# Substitutions in an antibody against a DUF4242 protein

The target is a DUF4242 domain-containing protein from Actinomycetota, possibly just one of its domains. The site spans a helix, neighbouring strands and loops, and mixes acidic and nonpolar side chains.

Target sequence: MDLYVIFRRSGWGSQAELAAADARSNAEADKRNDTVRKIRSYLLEEPDGRLGTLCLYQATGPEALLEHAEAADLPCDEAVRISAIDIHRPDPELSAI

Starting antibody Fv: VH: QVQLVQSGAEVKKPGSSVKVSCKASGGSISNAAVSWVRQAPGQGLEWMGWIIAAWGKANYAQKFQGRVIITADESSNTAYMELNSLKSEDTAVYYCAKSPDLGSGNEIRFDLFYLEIWGQGTMVTVSS VL: DIVLTQTPLSLPVSLGDQASISCRSSQSLLYSGGNNYLHWYLQKPGQSPKLLIYKASNRASGVPDRFSGSGSGTDFTLKISRVEAEDLGVYFCSQATLQKPPTFGAGTKLELK

This is the structural model for those sequences.
């Protein structure tokens, strides 16, 4: 599997919408654990007052990312493959969704 | 410049099958969505399905599920649409149409799914 | 499926007129990143459809600047600032993503009075 970054900028108008989308995303990824795996998500507070996400996924390819997004009713505009990781520090502790 | 050239017109009997080819030149179909769209005489456009050959993925409209098979051959740069169990209401012009390249390697653009280049169309007439 | 409703279905014009065609979607076509997945095609008599506008407002290569697309969410408009004889034909709006079945509007026939 390869590692991908997916931005979903300004995709949601409320925390309730985002929480529902996150729950669907997790449930559908758990059904597809051999083709897609969620690694981590960051919640984005967008300048327009909406909410977005930056997500890191492992996937077997673009078809697996698309199948997951379709099943979870998520936007899927662009995915960028990550070729290398350079870890400087662990993430700070922030609130969970 | 990318062009799509389709196979010639066909006259078929009810219950038979048709297979239409769509050969691309001036660019590869491997990382693009090739769609099949039909137009009955005097009617609008109806999407049938698409394929992305390099992804090994095809999608079909529910109306045609079980009757249509969409394939592609990357080595010949050709897509195919086969429609089985033909009826008189399948009489139409069948178009192939291609999206922009959706990307290979490090970037995949799912937002580029629109019908950028169209074939000339293939008339399929189904009559007894 | 997402339903697209075009109005008018027939638009009689004189050459040099401004023309305006509406497309309304049963669901929002505004996805993340500010993308509206609504496209416009022109089918001239006896020809294949051709792409005019992609993602609501972007002109395809070779499309004259008298064509403009606008709108967001559920309501979209195609405008022709000065109709020429080569602009006659049927205009289709379409929504398309890889995640949901693509659909077309019924078409708007632009024809001479």
């Amino acid at each position: 599997m390869d590692l991908y970054v997916i931005f979903r900028r300004s995709g949601w108008g409320s925390q309730a919408e985002l929480a529902a989308a996150d729950a669907r995303s997790n449930a559908e990824a758990d059904k597809r654990n051999d083709t897609v795996r969620k690694i981590r998500s960051y919640l984005l507070e967008e300048p327009d007052g909406r909410l977005g996400t930056l997500c890191l996924y492992q996937a077997t390819g673009p078809e697996a990312l698309l199948e997951h997004a379709e099943a979870a009713d998520l936007p899927c505009d662009e995915a960028v493959r990550i070729s290398a990781i350079d870890i400087h520090r662990p993430d700070p502790e922030l609130s969970a969704i | 410049q990318v062009q799509l050239v389709q196979s010639g017109a066909e006259v078929k009997k009810p219950g038979s099958s048709v297979k239409v080819s769509c050969k691309a030149s001036g660019g590869s179909i491997s990382n693009a969505a090739v769609s099949w769209v039909r137009q009955a005489p005097g009617q609008g456009l109806e999407w049938m399905g698409w394929i992305i050959a390099a992804w090994g993925k095809a999608n079909y409209a529910q109306k045609f599920q079980g009757r249509v098979i969409i394939t592609a051959d990357e080595s010949s740069n050709t897509a195919y649409m086969e429609l089985n169990s033909l009826k008189s209401e399948d009489t139409a012009v069948y178009y192939c149409a291609k999206s922009p390249d959706l990307g290979s390697g490090n970037e995949i653009r799912f937002d580029l799914f629109y019908l950028e280049i169209w074939g000339q169309g293939t008339m399929v007439t189904v009559s007894s | 499926d997402i339903v697209l409703t075009q109005t008018p279905l027939s638009l009689p014009v004189s050459l040099g007129d401004q023309a305006s065609i509406s497309c309304r979607s049963s669901q929002s076509l505004l996805y993340s990143g500010g993308n509206n997945y609504l496209h416009w095609y022109l089918q001239k008599p006896g020809q294949s459809p051709k792409l005019l506008i992609y993602k609501a407002s972007n002109r395809a290569s070779g499309v004259p600047d008298r064509f403009s697309g606008s709108g967001s969410g559920t309501d979209f408009t195609l405008k022709i600032s000065r109709v020429e004889a080569e602009d006659l034909g049927v205009y289709f709006c379409s929504q398309a993503t890889l995640q949901k079945p693509p659909t077309f509007g019924a078409g708007t026939k632009l024809e001479l009075k």

Numbering runs sequentially along each chain. Antibody residues are marked heavy or light; unmarked residues are the target's. All structures and binding effects here, however plausible, are computed rather than measured. Each step is compared with the parent, the best design so far.

## 1. Heavy W50->Y

Heavy W50, in CDR-H2, only grazes L66. Is the variant a predicted upgrade or downgrade?

An upgrade, and it becomes the parent. The tyrosine brushes both L66 and E70. A smaller ring with a hydroxyl may suit this partly polar spot, though such faint contacts explain little.

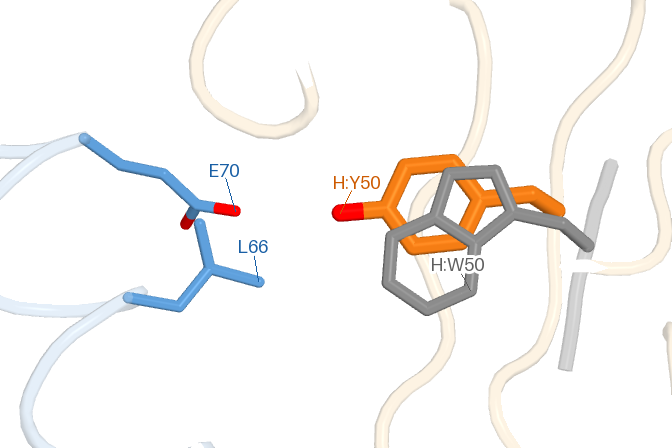
Heavy W50->Y near target L66 and E70, with the old side chain gray, the new one orange and target residues blue. These views use one predicted model apiece and draw its polar contacts as dashes; some don't hold up in repeat predictions, and the text doesn't count them.

## 2. Heavy E107->Y / light Q99->P

Heavy E107, in CDR-H3, rests against the like-charged E78. Light Q99, in CDR-L3, contacts L66, A69 and E70 and hydrogen-bonds to the L74 backbone. Is this pair a predicted upgrade?

No, a large downgrade, with no reliable pose. Proline cannot donate a hydrogen bond and may bend the loop, but either substitution could be responsible.

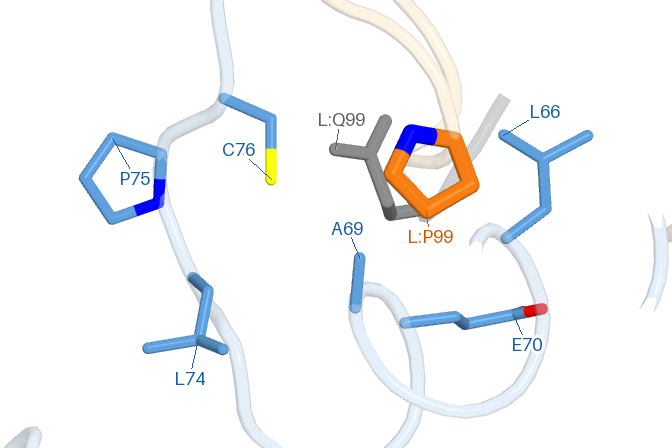
Light Q99->P with target L66, A69, E70 and L74 to C76.

## 3. Heavy F110->P / light L98->F

Heavy F110, in CDR-H3, lies against P62, C76 and D77 and pairs backbones with D77. Light L98 touches L66. Is predicted binding increased, decreased or unchanged?

Greatly decreased, and the antibody cannot be placed with confidence. Proline lacks both the aromatic ring and the backbone NH, a likely cost, although the bulkier light F98 may contribute.

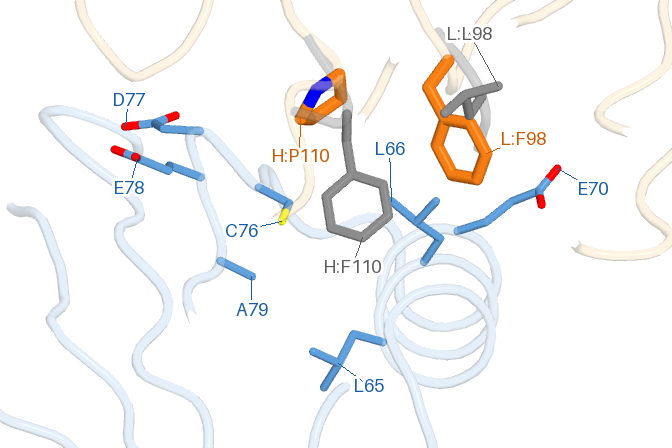
Heavy F110->P / light L98->F with target L65, L66, E70 and C76 to A79.

## 4. Light S32->T / light L98->V

Light S32, in CDR-L1, nestles against R8 and P75 and hydrogen-bonds to D77. Light L98 meets L66. Does the pair raise, lower or preserve predicted binding?

It lowers it. Both new residues keep those contacts, but heavy F110 loses touch with P62. Branching near the backbone may subtly shift the loops; the contacts do not single out either substitution.

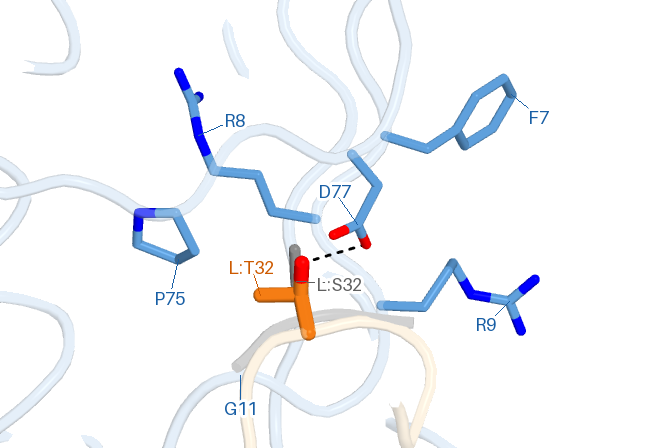
Light S32->T with target F7 to R9, G11, P75 and D77.

## 5. Heavy N106->S / heavy F110->Y

Heavy N106 pairs backbones with R81, while heavy F110 lies against P62, C76 and D77. Should we expect an upgrade or a downgrade?

A predicted upgrade, and both substitutions carry forward. Heavy S106 keeps the backbone bond. Heavy Y110 retains the old contacts, adds L66 and E78, and hydrogen-bonds to the P62 backbone. Heavy W55 also reaches E63. The added hydroxyl plausibly anchors the ring, though its effect is not isolated.

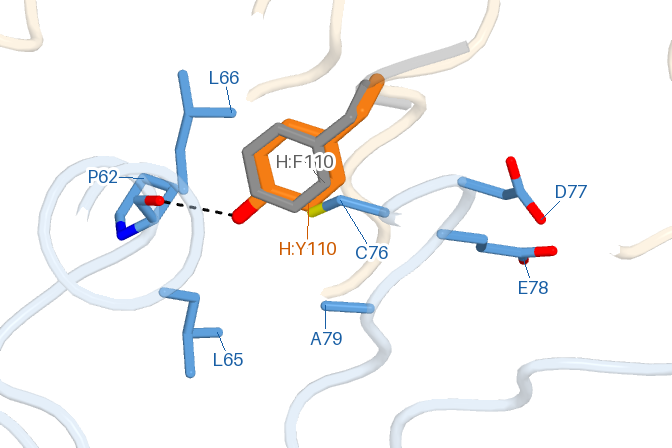
Heavy F110->Y with target P62, L65, L66 and C76 to A79.

## 6. Heavy Y110->N / light G33->A

Heavy Y110 bridges the target's helix and its C76 to E78 stretch. Light G33 pairs backbones with R9. Is this a predicted upgrade?

No, a steep downgrade, leaving no dependable pose. Asparagine is probably too short and polar to replace the ring, though the alanine's share is unknown.

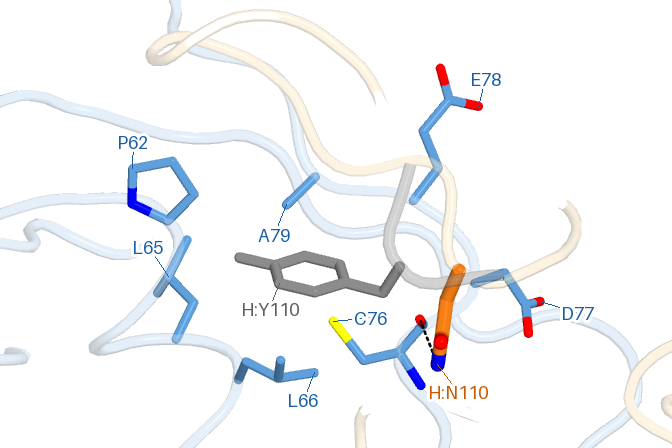
Heavy Y110->N with target P62, L65, L66 and C76 to A79.

## 7. Heavy R109->H / heavy Y110->M

Heavy R109 leans on E78, and heavy Y110 spans P62, L66 and C76 to E78. Is computed binding increased, decreased or unchanged?

Sharply decreased, with the pose uncertain. Methionine is nonpolar but has no flat ring, and histidine gives up most of the positive charge beside E78. Either loss could matter.

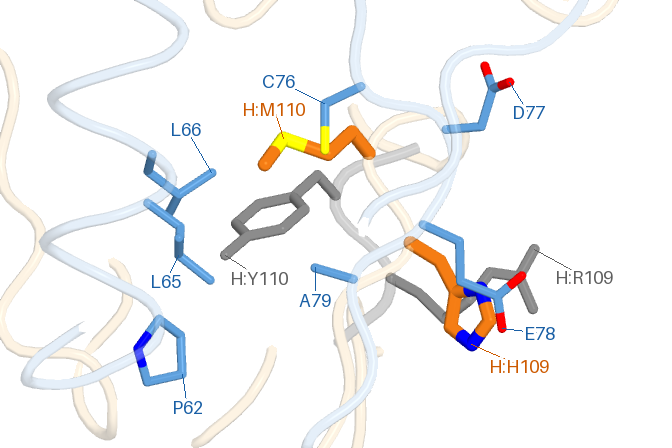
Heavy R109->H / heavy Y110->M with target P62, L65, L66 and C76 to A79.

## 8. Heavy G103->Q / light G33->S

Heavy G103, in CDR-H3, has no stable target contact. Light G33 makes a backbone bond with R9. Does the pair raise, lower or preserve predicted binding?

It raises it, giving a new parent. Heavy Q103 skims P62 and light S33 keeps the R9 bond. Heavy S106 now lies against R81 and heavy I108 against Y4 and A79, while heavy E107 no longer presses on E78. Replacing glycines may steady the loops, but neither substitution can be credited alone.

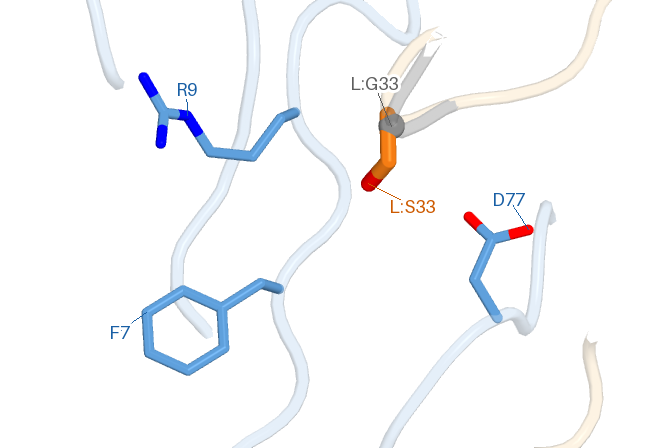
Light G33->S with target F7, R9 and D77.

## 9. Heavy K57->F / heavy Y110->D

Heavy K57, in CDR-H2, touches L66 and forms salt bridges with E67 and E70. Heavy Y110 sits between the helix and C76 to E78. Is the variant a predicted upgrade or downgrade?

A major downgrade, without a trustworthy pose. Losing a positive charge and adding a negative one probably both suit this acidic surface poorly.

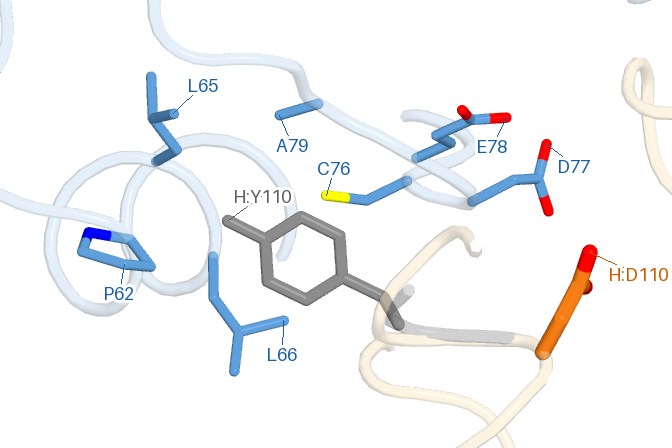
Heavy Y110->D laid onto the parent's pose, with target P62, L65, L66 and C76 to A79.

## 10. Heavy Y110->D

Now only heavy Y110 changes, the residue that contacts P62, L66 and C76 to E78. Is this a predicted upgrade?

No, a large downgrade, again with no convincing pose. Aspartate alone suffices, so step 9 says little about heavy K57. It likely leaves the ring's space empty while bringing negative charge near D77 and E78.

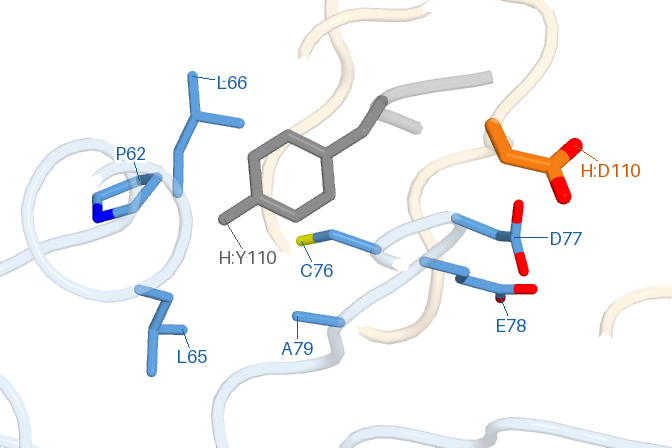
Heavy Y110->D alone, laid onto the parent's pose, with target P62, L65, L66 and C76 to A79.

## 11. Heavy D111->T / light K100->L

Heavy D111 touches D77 and pairs with its backbone. Light K100, in CDR-L3, forms a salt bridge with D73. Is predicted binding increased, decreased or unchanged?

Strongly decreased, and no clear pose emerges. Leucine cannot make the salt bridge, and threonine may disturb the CDR-H3 backbone; the two effects are not separated.

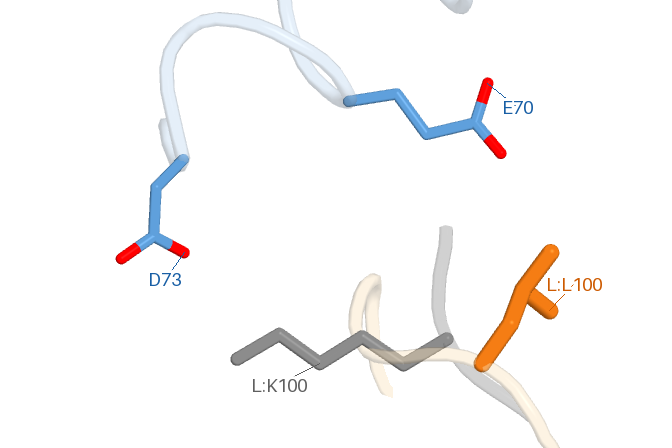
Light K100->L laid onto the parent's pose, with target E70 and D73.

## 12. Light Y37->H / light Q99->R

Light Y37, in CDR-L1, hydrogen-bonds to D77. Light Q99 contacts L66 and E70 and bonds to the A69 and L74 backbones. Does the pair raise, lower or preserve predicted binding?

It roughly preserves it, and the parent stays. Light H37 still bonds to D77, joined by light N35. Light R99 keeps the L74 bond and gains a salt bridge with D73, but loses the L66 contact and A69 bond. The gains and losses may cancel.

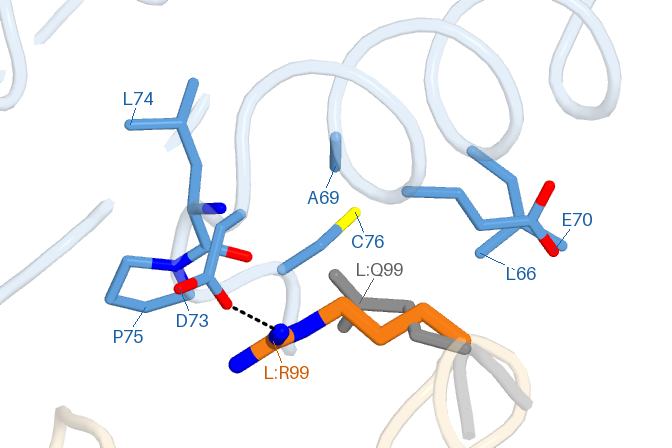
Light Q99->R with target L66, A69, E70 and D73 to C76.

## 13. Light S32->K

Light S32 fits against R8 and P75 and hydrogen-bonds to D77. Is lysine a predicted upgrade or downgrade?

A large downgrade. Lysine keeps only the P75 contact. Also lost are the bonds from light S33 to R9, heavy K57 to E67 and heavy N59 to E70. This spot seems too tight for a long side chain, whose positive charge may also repel R8.

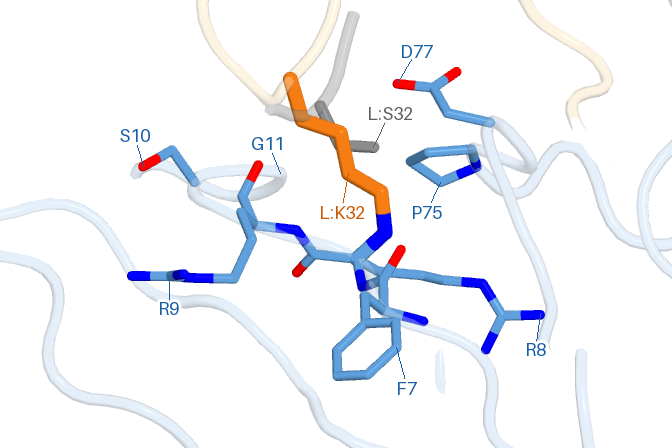
Light S32->K with target F7 to G11, P75 and D77.

## 14. Light S32->K / light Y37->H

In the parent, light S32 and light Y37 both hydrogen-bond to D77. Is this combination a predicted upgrade?

No, a severe downgrade. The lysine touches G11 and P75 and forms a salt bridge with E17, while the histidine only grazes D77. Light S33 bonds to D77 instead of R9, and the same heavy-chain links to E67 and E70 vanish. The new salt bridge apparently cannot compensate for the disturbed fit.

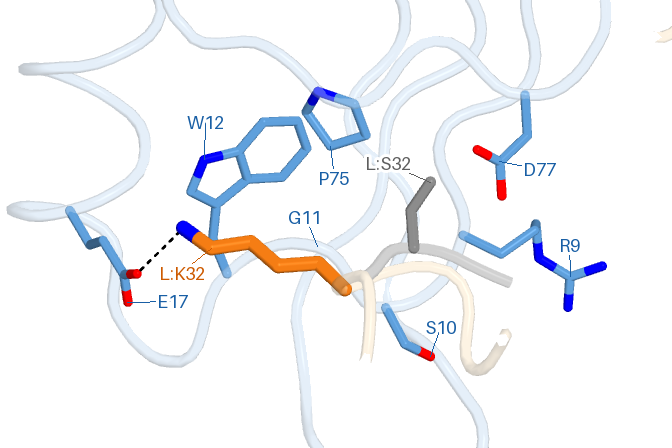
Light S32->K with target R9 to W12, E17, P75 and D77.

## 15. Heavy I108->T / light N35->R

Heavy I108, in CDR-H3, rests on Y4, P62 and A79 and pairs backbones with A79. Light N35 just brushes D77. Is computed binding increased, decreased or unchanged?

Much decreased, with no settled pose. Threonine may cover the nonpolar patch poorly, or arginine may crowd CDR-L1.

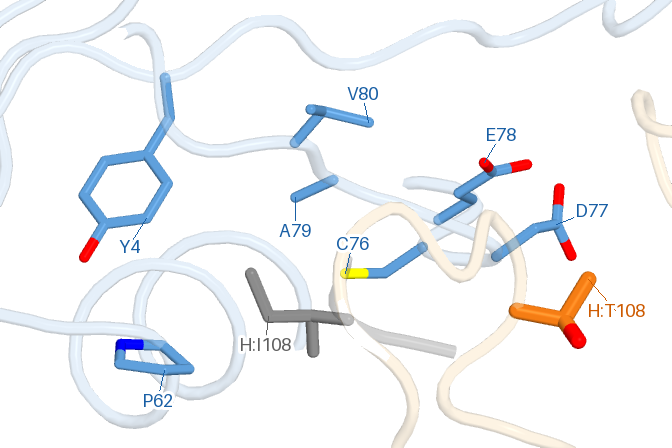
Heavy I108->T laid onto the parent's pose, with target Y4, P62 and C76 to V80.

## The best design

The design from step 8 is best overall, with a confidently modelled interface and far better predicted binding than the start. It carries heavy W50->Y / G103->Q / N106->S / F110->Y and light G33->S.

Final sequence: VH: QVQLVQSGAEVKKPGSSVKVSCKASGGSISNAAVSWVRQAPGQGLEWMGYIIAAWGKANYAQKFQGRVIITADESSNTAYMELNSLKSEDTAVYYCAKSPDLQSGSEIRYDLFYLEIWGQGTMVTVSS VL: DIVLTQTPLSLPVSLGDQASISCRSSQSLLYSSGNNYLHWYLQKPGQSPKLLIYKASNRASGVPDRFSGSGSGTDFTLKISRVEAEDLGVYFCSQATLQKPPTFGAGTKLELK

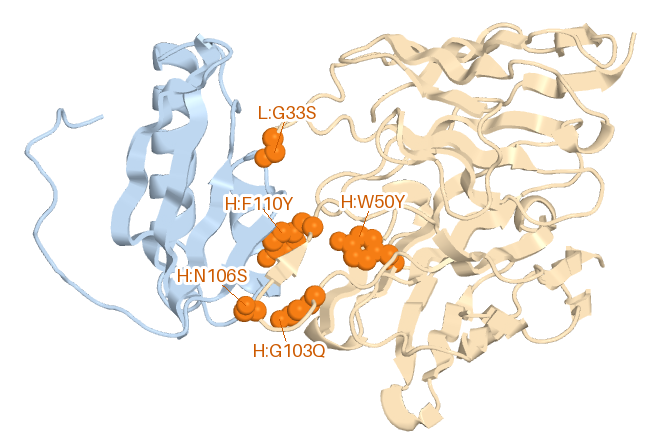
The final complex, with the target pale blue, the antibody pale orange and side chains that differ from the start as orange spheres.

## What the target wants

The predictions favor a CDR-H3 whose backbone pairs with R81, A79 and D77 through heavy positions 106, 108, 110 and 111. They favor an aromatic ring at heavy 110, with tyrosine in the best design, and a small hydroxyl-bearing serine at light 32.

Other features are supported mainly by modelled contacts: nonpolar heavy I108 over Y4, P62 and A79; hydrogen-bond donors at light 37 and 99; and positive charges at heavy 57 and light 100, facing E67, E70 and D73.

The clearest things to avoid are aspartate at heavy 110 and lysine at light 32. Proline in the contacting loops and other non-aromatic residues at heavy 110 also look unfavorable, though they appear only in paired substitutions. Even on this acidic site, added positive charge seems useful only if it fits without disturbing existing contacts.